Single substitutions in a minibinder against a Nitrosopumilus output domain-containing protein

The target is a Nitrosopumilus output domain-containing protein from Thermoprotei.

Target sequence: MSRSASLVKRKLEVIYEKFINLQGADFERVLQFHMSLRNIKNVKEVFVKEPLKFKEAFIDIFGEAAWYIMLDVLKNICRKAGIEEKMLEELFGLNRNEKEGDILQNI

Starting binder sequence: MESEEEKEERIKEVKRSYYKFLKFQRSVIKKNLKKNKNISEEEKEEIEKLLDDIVKIAKENIFDVDFKYLTFLVILLLALFYIVLN

In silico complex, binder last:
């Protein structure tokens, strides 16, 4: 594992830990139960190693609106921890359609 | 292999965790609501009543409602949490 990939993993672990501290252990149990039905054995591991898979599972459980609420909470955690929010956008595949739309409008 | 009785008990345990989460989040949201200066006193009272109603509904119906209903209550709390944080 490269140092860059290890640093991203460490940042995601910090974000996840702070997120569960805000939401509580009972929410983690709820989330783990629903993720288990989707063959995800460890919620923290999938968040850290496969963030897109986490996003897709979260949306399947709670819907797209709830995902954007969670994303805002995660961004707030990043701001307070000094972690770049841009990292979240890249890892969770956000705003790609918006960027392509903007480019087309300038033509 | 998980028996039918073991599956039912695991489902009840998850439903208890939903209720405990709703109670925990109610207390967290109320604490943060007192500190929020962008929300009027009238709006704070309405949010507190909604939080109490959500927890009461969950307490009274926890094993009679399905996970979709409990998930809806969670989504409502997440939205209130977002509002109170900002």
């Amino acid at each position: 594992m490269s140092r860059s990939a290890s640093l991203v993993k460490r940042k995601l672990e910090v974000i996840y830990e702070k997120f569960i501290n805000l939401q509580g252990a009972d929410f983690e149990r709820v989330l783990q139960f629903h993720m288990s039905l989707r063959n995800i054995k460890n919620v923290k591991e999938v968040f850290v190693k496969e963030p897109l898979k986490f996003k897709e599972a979260f949306i399947d459980i709670f819907g797209e609106a709830a995902w954007y609420i969670m994303l805002d909470v995660l961004k707030n955690i990043c701001r307070k921890a000094g972690i770049e929010e841009k990292m979240l956008e890249e890892l969770f595949g956000l705003n790609r359609n918006e960027k392509e739309g903007d480019i087309l409008q300038n033509i | 292999m998980e028996s039918e009785e073991e599956k039912e008990e695991r489902i009840k345990e998850v439903k208890r965790s939903y209720y405990k989460f709703l109670k925990f989040q109610r207390s967290v949201i109320k604490k943060n609501l007192k500190k929020n200066k962008n929300i009027s006193e009238e709006e704070k009272e309405e949010i507190e009543k909604l939080l109490d109603d959500i927890v009461k509904i969950a307490k009274e119906n926890i094993f009679d409602v399905d996970f979709k209903y409990l998930t809806f209550l969670v989504i409502l709390l997440l939205a209130l949490f977002y509002i109170v944080l900002n």

All structures and effects on binding described here come from computation, and none has been measured in an experiment.

The first step makes the substitution F72K in helix 3 of the binder, and predicted affinity rises over that of the starting design. Neither the phenylalanine nor the lysine keeps a consistent contact with the target, so the contacts do not explain the gain. Lysine may simply suit a position outside the interface better than a large hydrophobic ring does. The F72K design becomes the baseline, the best design so far, on which further substitutions are made and against which they are judged.

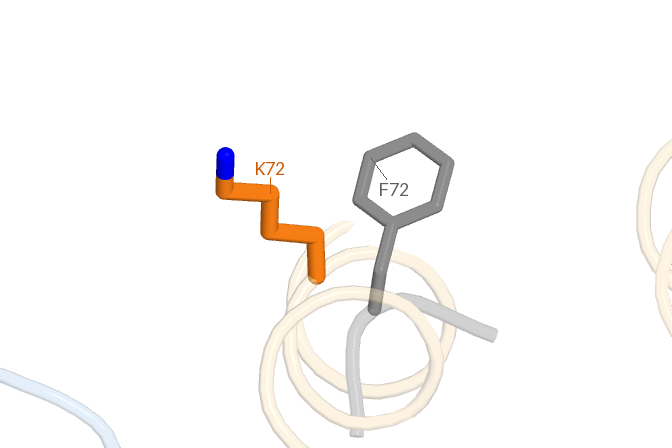
F72K, with the old side chain in gray and the new one in orange; target residues are blue in close-ups, but none is near enough to be drawn here. In every panel, a dashed line is a polar contact in that particular model; the text counts only contacts that most of the models share.

L78I, also in helix 3, gives a poorer predicted binder. The leucine only grazes target Q23 and I69. The isoleucine sits more firmly against I69, but binder F81 loses its contact with target V73. Isoleucine branches at the beta carbon, next to the backbone, and this shape may disturb the packing one helical turn away. L78 is retained.

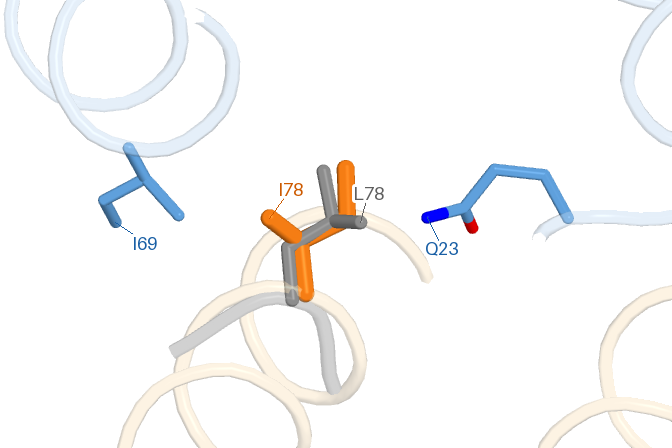
Binder substitution L78I, with target Q23 and I69.

With Q25D in binder helix 1, the design ranks lower than the baseline. The glutamine forms a hydrogen bond with target Q23, whereas the aspartate makes only marginal contact with that residue. Aspartate is shorter and its charged side chain cannot donate a hydrogen bond, so it probably lacks the reach or the chemistry for this pairing.

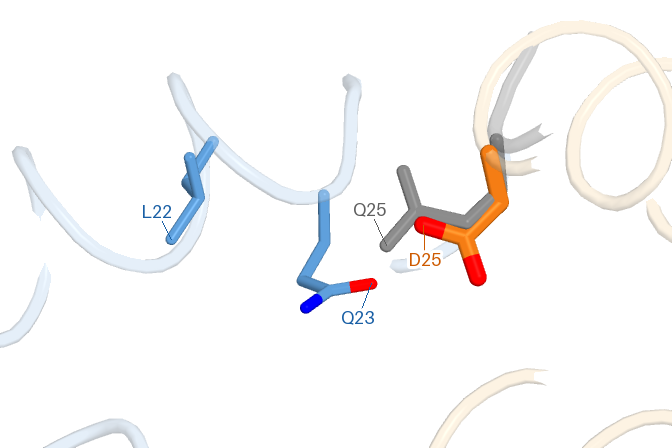
Binder substitution Q25D, with target L22 and Q23.

The next step tests Y18F in helix 1, and predicted affinity falls sharply. In the baseline, the tyrosine rests against target V30 and hydrogen bonds to target H34. With phenylalanine, the binder cannot be placed reliably on the target, so no new contacts can be described. The two residues differ only by a hydroxyl group, which suggests that the bond to H34 is an important anchor.

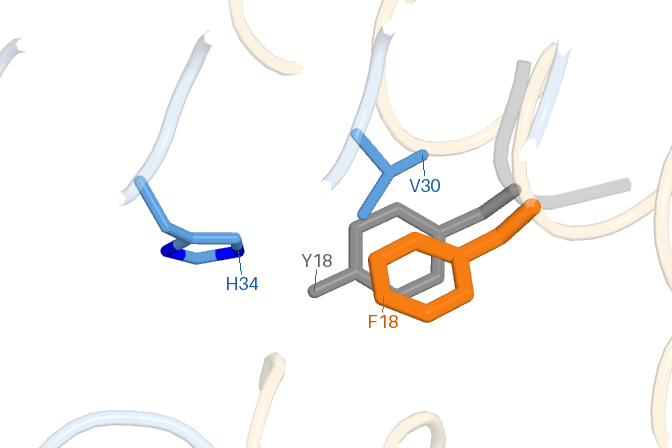
Binder substitution Y18F, with target V30 and H34.

F81I in helix 3 lowers predicted affinity. The phenylalanine lies against target L22 and V73, hydrophobic residues from distant parts of the sequence. The isoleucine has no persistent target contact, and the neighboring binder residue Y82 loses its contact with target D72. The smaller side chain appears unable to span the gap that the ring fills, and F81 stays.

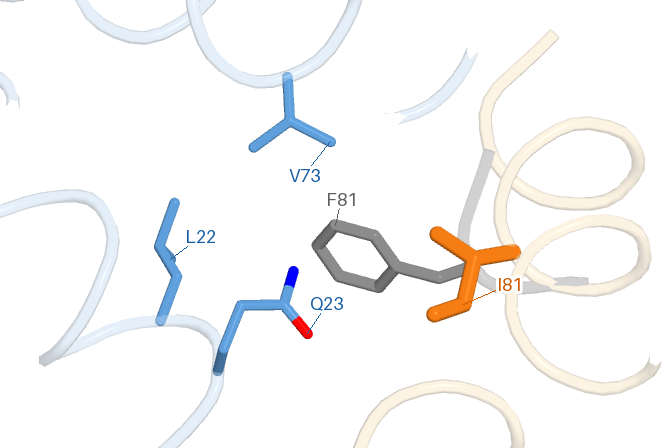
Binder substitution F81I, with target L22, Q23 and V73.

R10V in helix 1 leaves predicted affinity about the same. The arginine just brushes target F33, while the valine settles against the ring. A small hydrophobic residue is a reasonable partner for phenylalanine, but the closer contact brings no evident benefit, and the substitution is not carried forward.

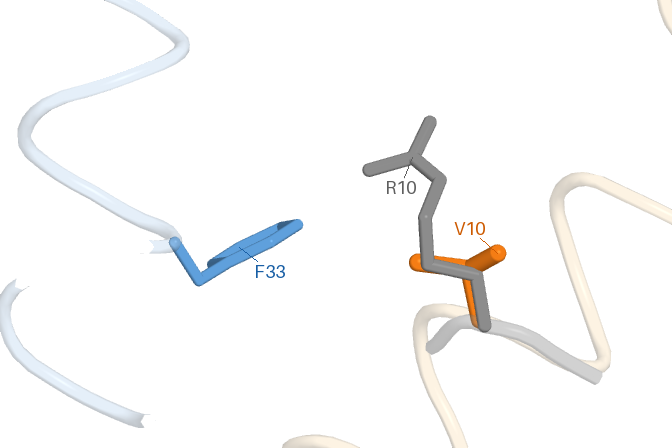
Binder substitution R10V, with target F33.

A design with L85A, near the end of helix 3, ranks about level with the baseline. The leucine makes only a glancing contact with target N76, and the alanine has no lasting contact at all. A light touch between a hydrophobic side chain and a polar one probably contributes little. The baseline keeps L85.

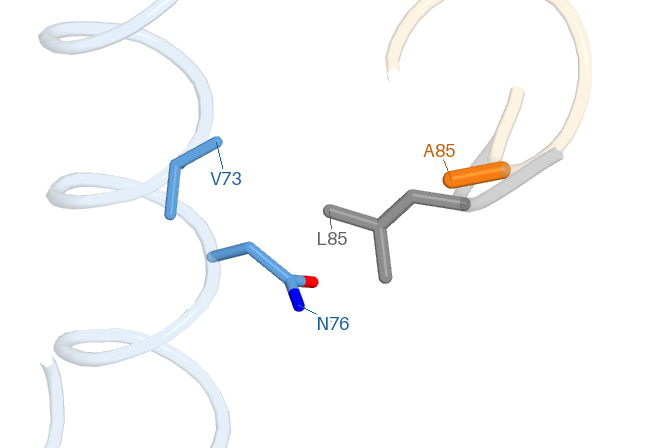
Binder substitution L85A, with target V73 and N76.

F24K in helix 1 yields a poorer predicted binder. The phenylalanine covers target Q23 and the loop residue G24, whereas the lysine only skims target N21, L22, Q23 and G24. Elsewhere, binder S17 gains a hydrogen bond to target R29, and binder F81 loses contact with target V73. Glycine leaves the target backbone exposed, and a flat ring plausibly fits that surface better than a flexible, charged chain.

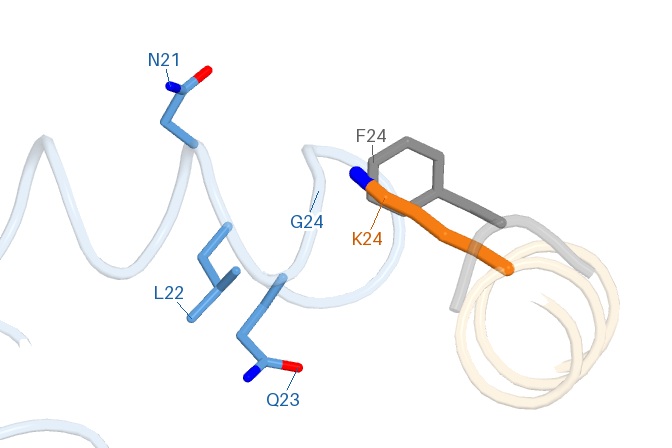
Binder substitution F24K, with target N21, L22, Q23 and G24.

When V74S is made in helix 3, predicted affinity falls. The valine is in light contact with target F27 and F62, and the serine maintains no contact with the target. Since the original contacts are slight, the cost may come from putting a polar hydroxyl beside an aromatic patch, or from the weak tendency of serine to form helices.

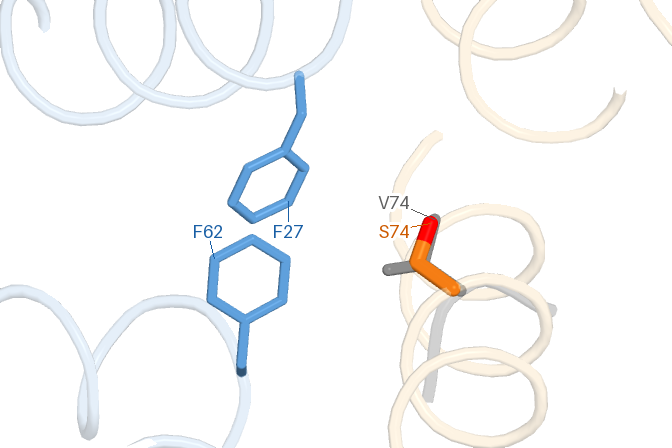
Binder substitution V74S, with target F27 and F62.

The following step, F24N in helix 1, ranks lower than the baseline. In place of the ring's contact with target Q23 and G24, the asparagine offers only faint contact with target L22 and Q23. Both a long, charged residue and a short, neutral one thus fall short of phenylalanine, consistent with a need for a broad nonpolar face at this position.

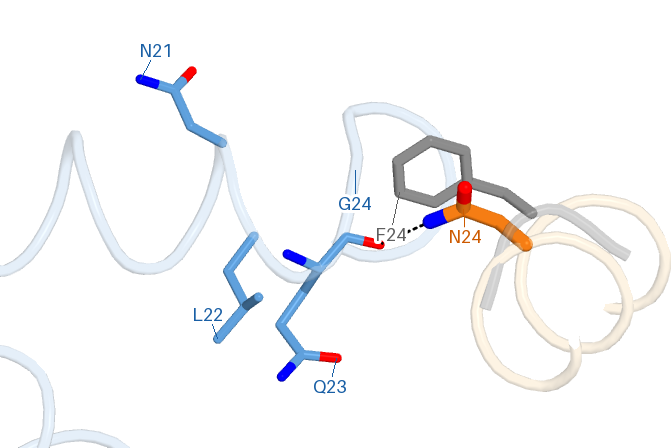
Binder substitution F24N, with target N21, L22, Q23 and G24.

I75V in helix 3 produces a better predicted binder. The isoleucine contacts target F62, and the valine keeps that contact while also meeting target A66. Valine is smaller by one carbon, so the added contact suggests that trimming the side chain lets the helix sit closer to this hydrophobic surface. The substitution is kept, and the baseline is now F72K/I75V.

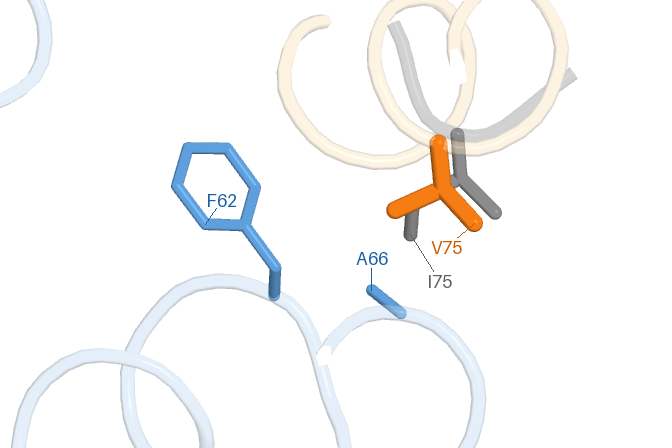
Binder substitution I75V, with target F62 and A66.

On this baseline, L78V in helix 3 lowers predicted affinity. The valine presses against target I69, where the leucine has only light contact with target Q23 and I69, and binder Y82 also gains contact with I69. However, binder F21, F24 and V75 lose their contacts with target D26, G24 and A66, respectively. Both beta-branched replacements for L78 tighten a local contact while loosening others, which suggests that the shape of leucine helps the wider interface to seat.

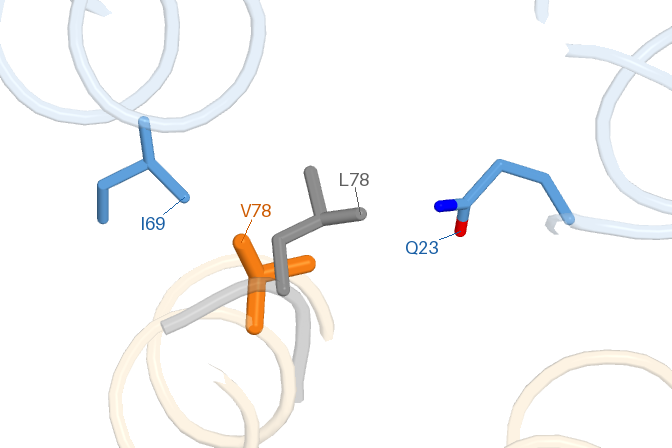
Binder substitution L78V, with target Q23 and I69.

The next step tests T71K in helix 3, and predicted affinity rises sharply. The threonine contacts target F62, while the lysine lies along both I61 and F62 of the target. It also comes close to target R38, a pairing of positive charges that would normally be unfavorable. A likely reading is that the long hydrocarbon portion of lysine covers enough hydrophobic surface to outweigh the repulsion. The baseline becomes T71K/F72K/I75V.

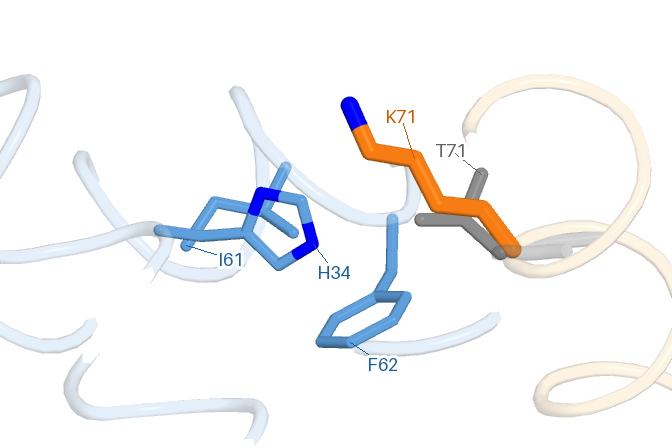
Binder substitution T71K, with target H34, I61 and F62.

V14A in helix 1 makes little difference to predicted affinity. Like the valine, the alanine rests against target F33, and binder Y18 gains a packing contact with target H34. A methyl group appears to be enough at this position, but it offers no clear advantage, and V14 is retained.

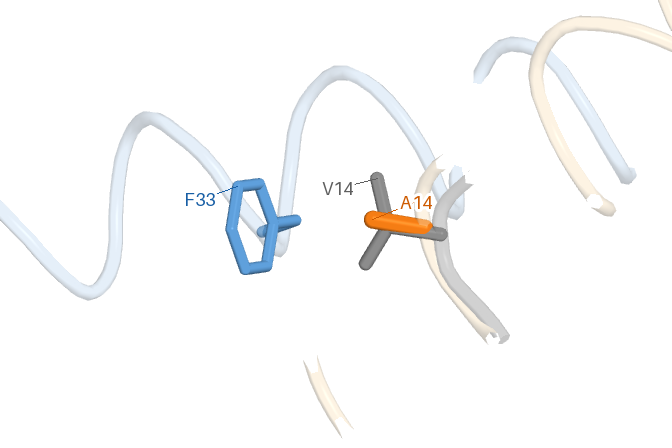
Binder substitution V14A, with target F33.

With F21Y in helix 1, the design ranks about the same as the baseline. The tyrosine preserves the contacts of phenylalanine with target Q23, D26 and F27 and adds a hydrogen bond to Q23, while binder L78 gains firmer contact with target I69. The new bond may only repay the cost of taking a hydroxyl group out of water. The substitution is not adopted.

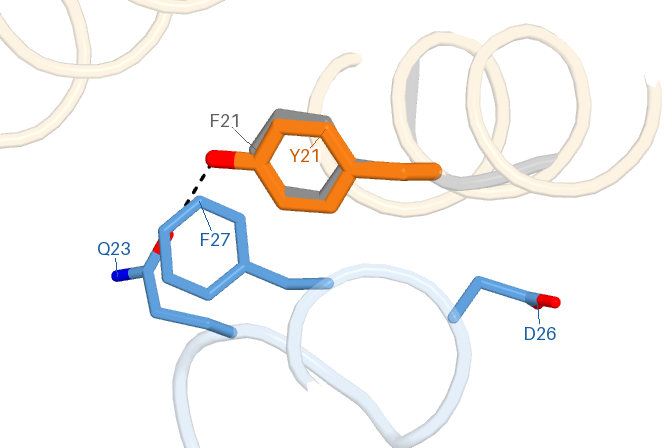
Binder substitution F21Y, with target Q23, D26 and F27.

V74A in helix 3 leaves predicted affinity essentially unchanged. In the current baseline the valine sits against target F27 and F62. The alanine keeps only a slight contact with F62, but binder L78 now engages target I69 and M70, which may compensate. The earlier loss with serine therefore seems to reflect polarity or helix preference more than size, although the two steps start from different baselines. V74 stays.

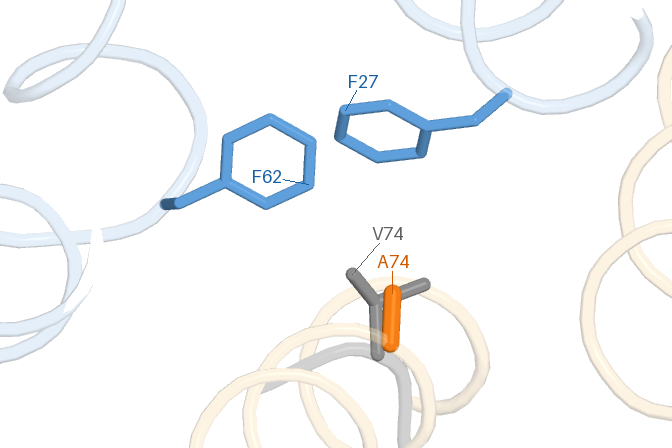
Binder substitution V74A, with target F27 and F62.

F21N in helix 1 gives a predicted binder comparable to the baseline. The asparagine keeps the contacts with target D26 and F27 but gives up the one with target Q23. Binder Q25 now lies against Q23 and hydrogen bonds to the backbone of target L22 and Q23, while binder R10 loses contact with target F33. The gains at Q25 may offset the loss of the ring. The baseline keeps F21.

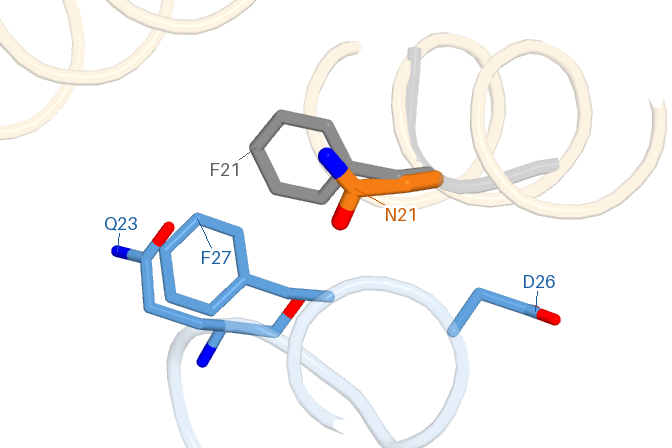
Binder substitution F21N, with target Q23, D26 and F27.

Y18R in helix 1 ranks far lower than the baseline. The tyrosine provides contact with target V30 and a hydrogen bond to target H34, whereas the arginine variant yields no dependable model of the complex. Arginine can donate hydrogen bonds but has no ring, and phenylalanine has the ring but no hydroxyl. Together, the two results suggest that this site needs both features in the geometry that tyrosine supplies.

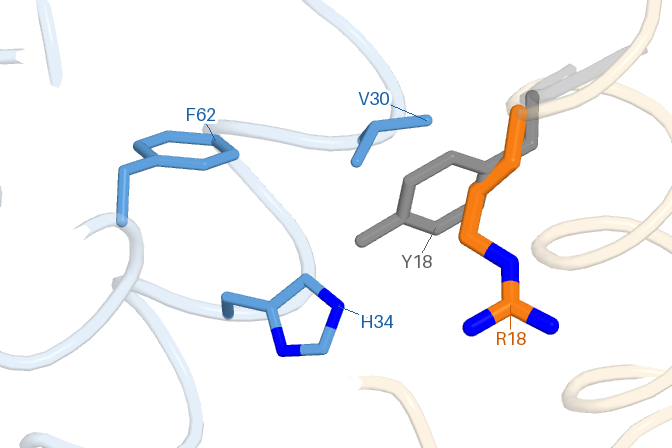
Binder substitution Y18R, with target V30, H34 and F62.

The best design overall is T71K/F72K/I75V. It ranks far higher than the starting design, and its interface is predicted with confidence.

Final binder sequence: MESEEEKEERIKEVKRSYYKFLKFQRSVIKKNLKKNKNISEEEKEEIEKLLDDIVKIAKENIFDVDFKYLKKLVVLLLALFYIVLN

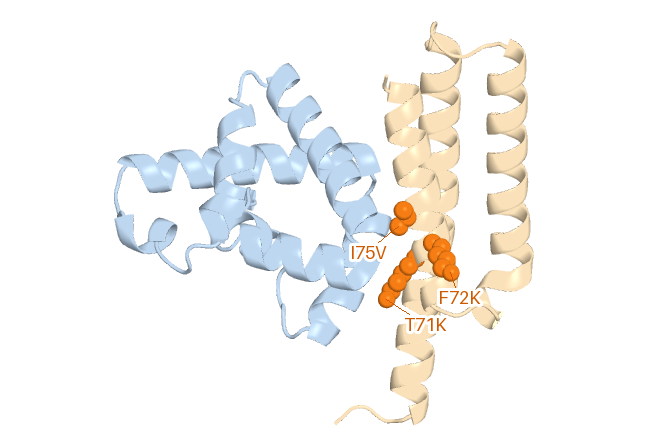
The whole final complex, with the target in pale blue, the binder in pale orange and the side chains changed by T71K/F72K/I75V as orange spheres.

The predictions favor a binder that covers a largely hydrophobic face of this target with helices 1 and 3 and secures it with specific hydrogen bonds. On helix 1, they most strongly favor tyrosine at position 18, facing target V30 and H34. They also favor a broad ring at position 24 over target Q23 and G24, and glutamine at position 25 to bond with target Q23. On helix 3, the preferred residues are a long lysine at position 71 across target I61 and F62, a compact valine at 75 against target F62 and A66, leucine at 78, and phenylalanine at 81 reaching target V73. Lysine is preferred to phenylalanine at binder position 72, for reasons the contacts do not show.

Binder positions 10, 14, 21 and 85 tolerate the replacements tested, and position 74 accepts either valine or alanine. The changes to avoid, according to the predictions, are removing the ring or hydroxyl of binder Y18, placing polar residues at 24 or 74, shortening Q25 to aspartate, and introducing beta-branched residues at 78 or 81. An added contact or hydrogen bond does not by itself raise predicted affinity, so each substitution is best judged by its effect on the whole interface.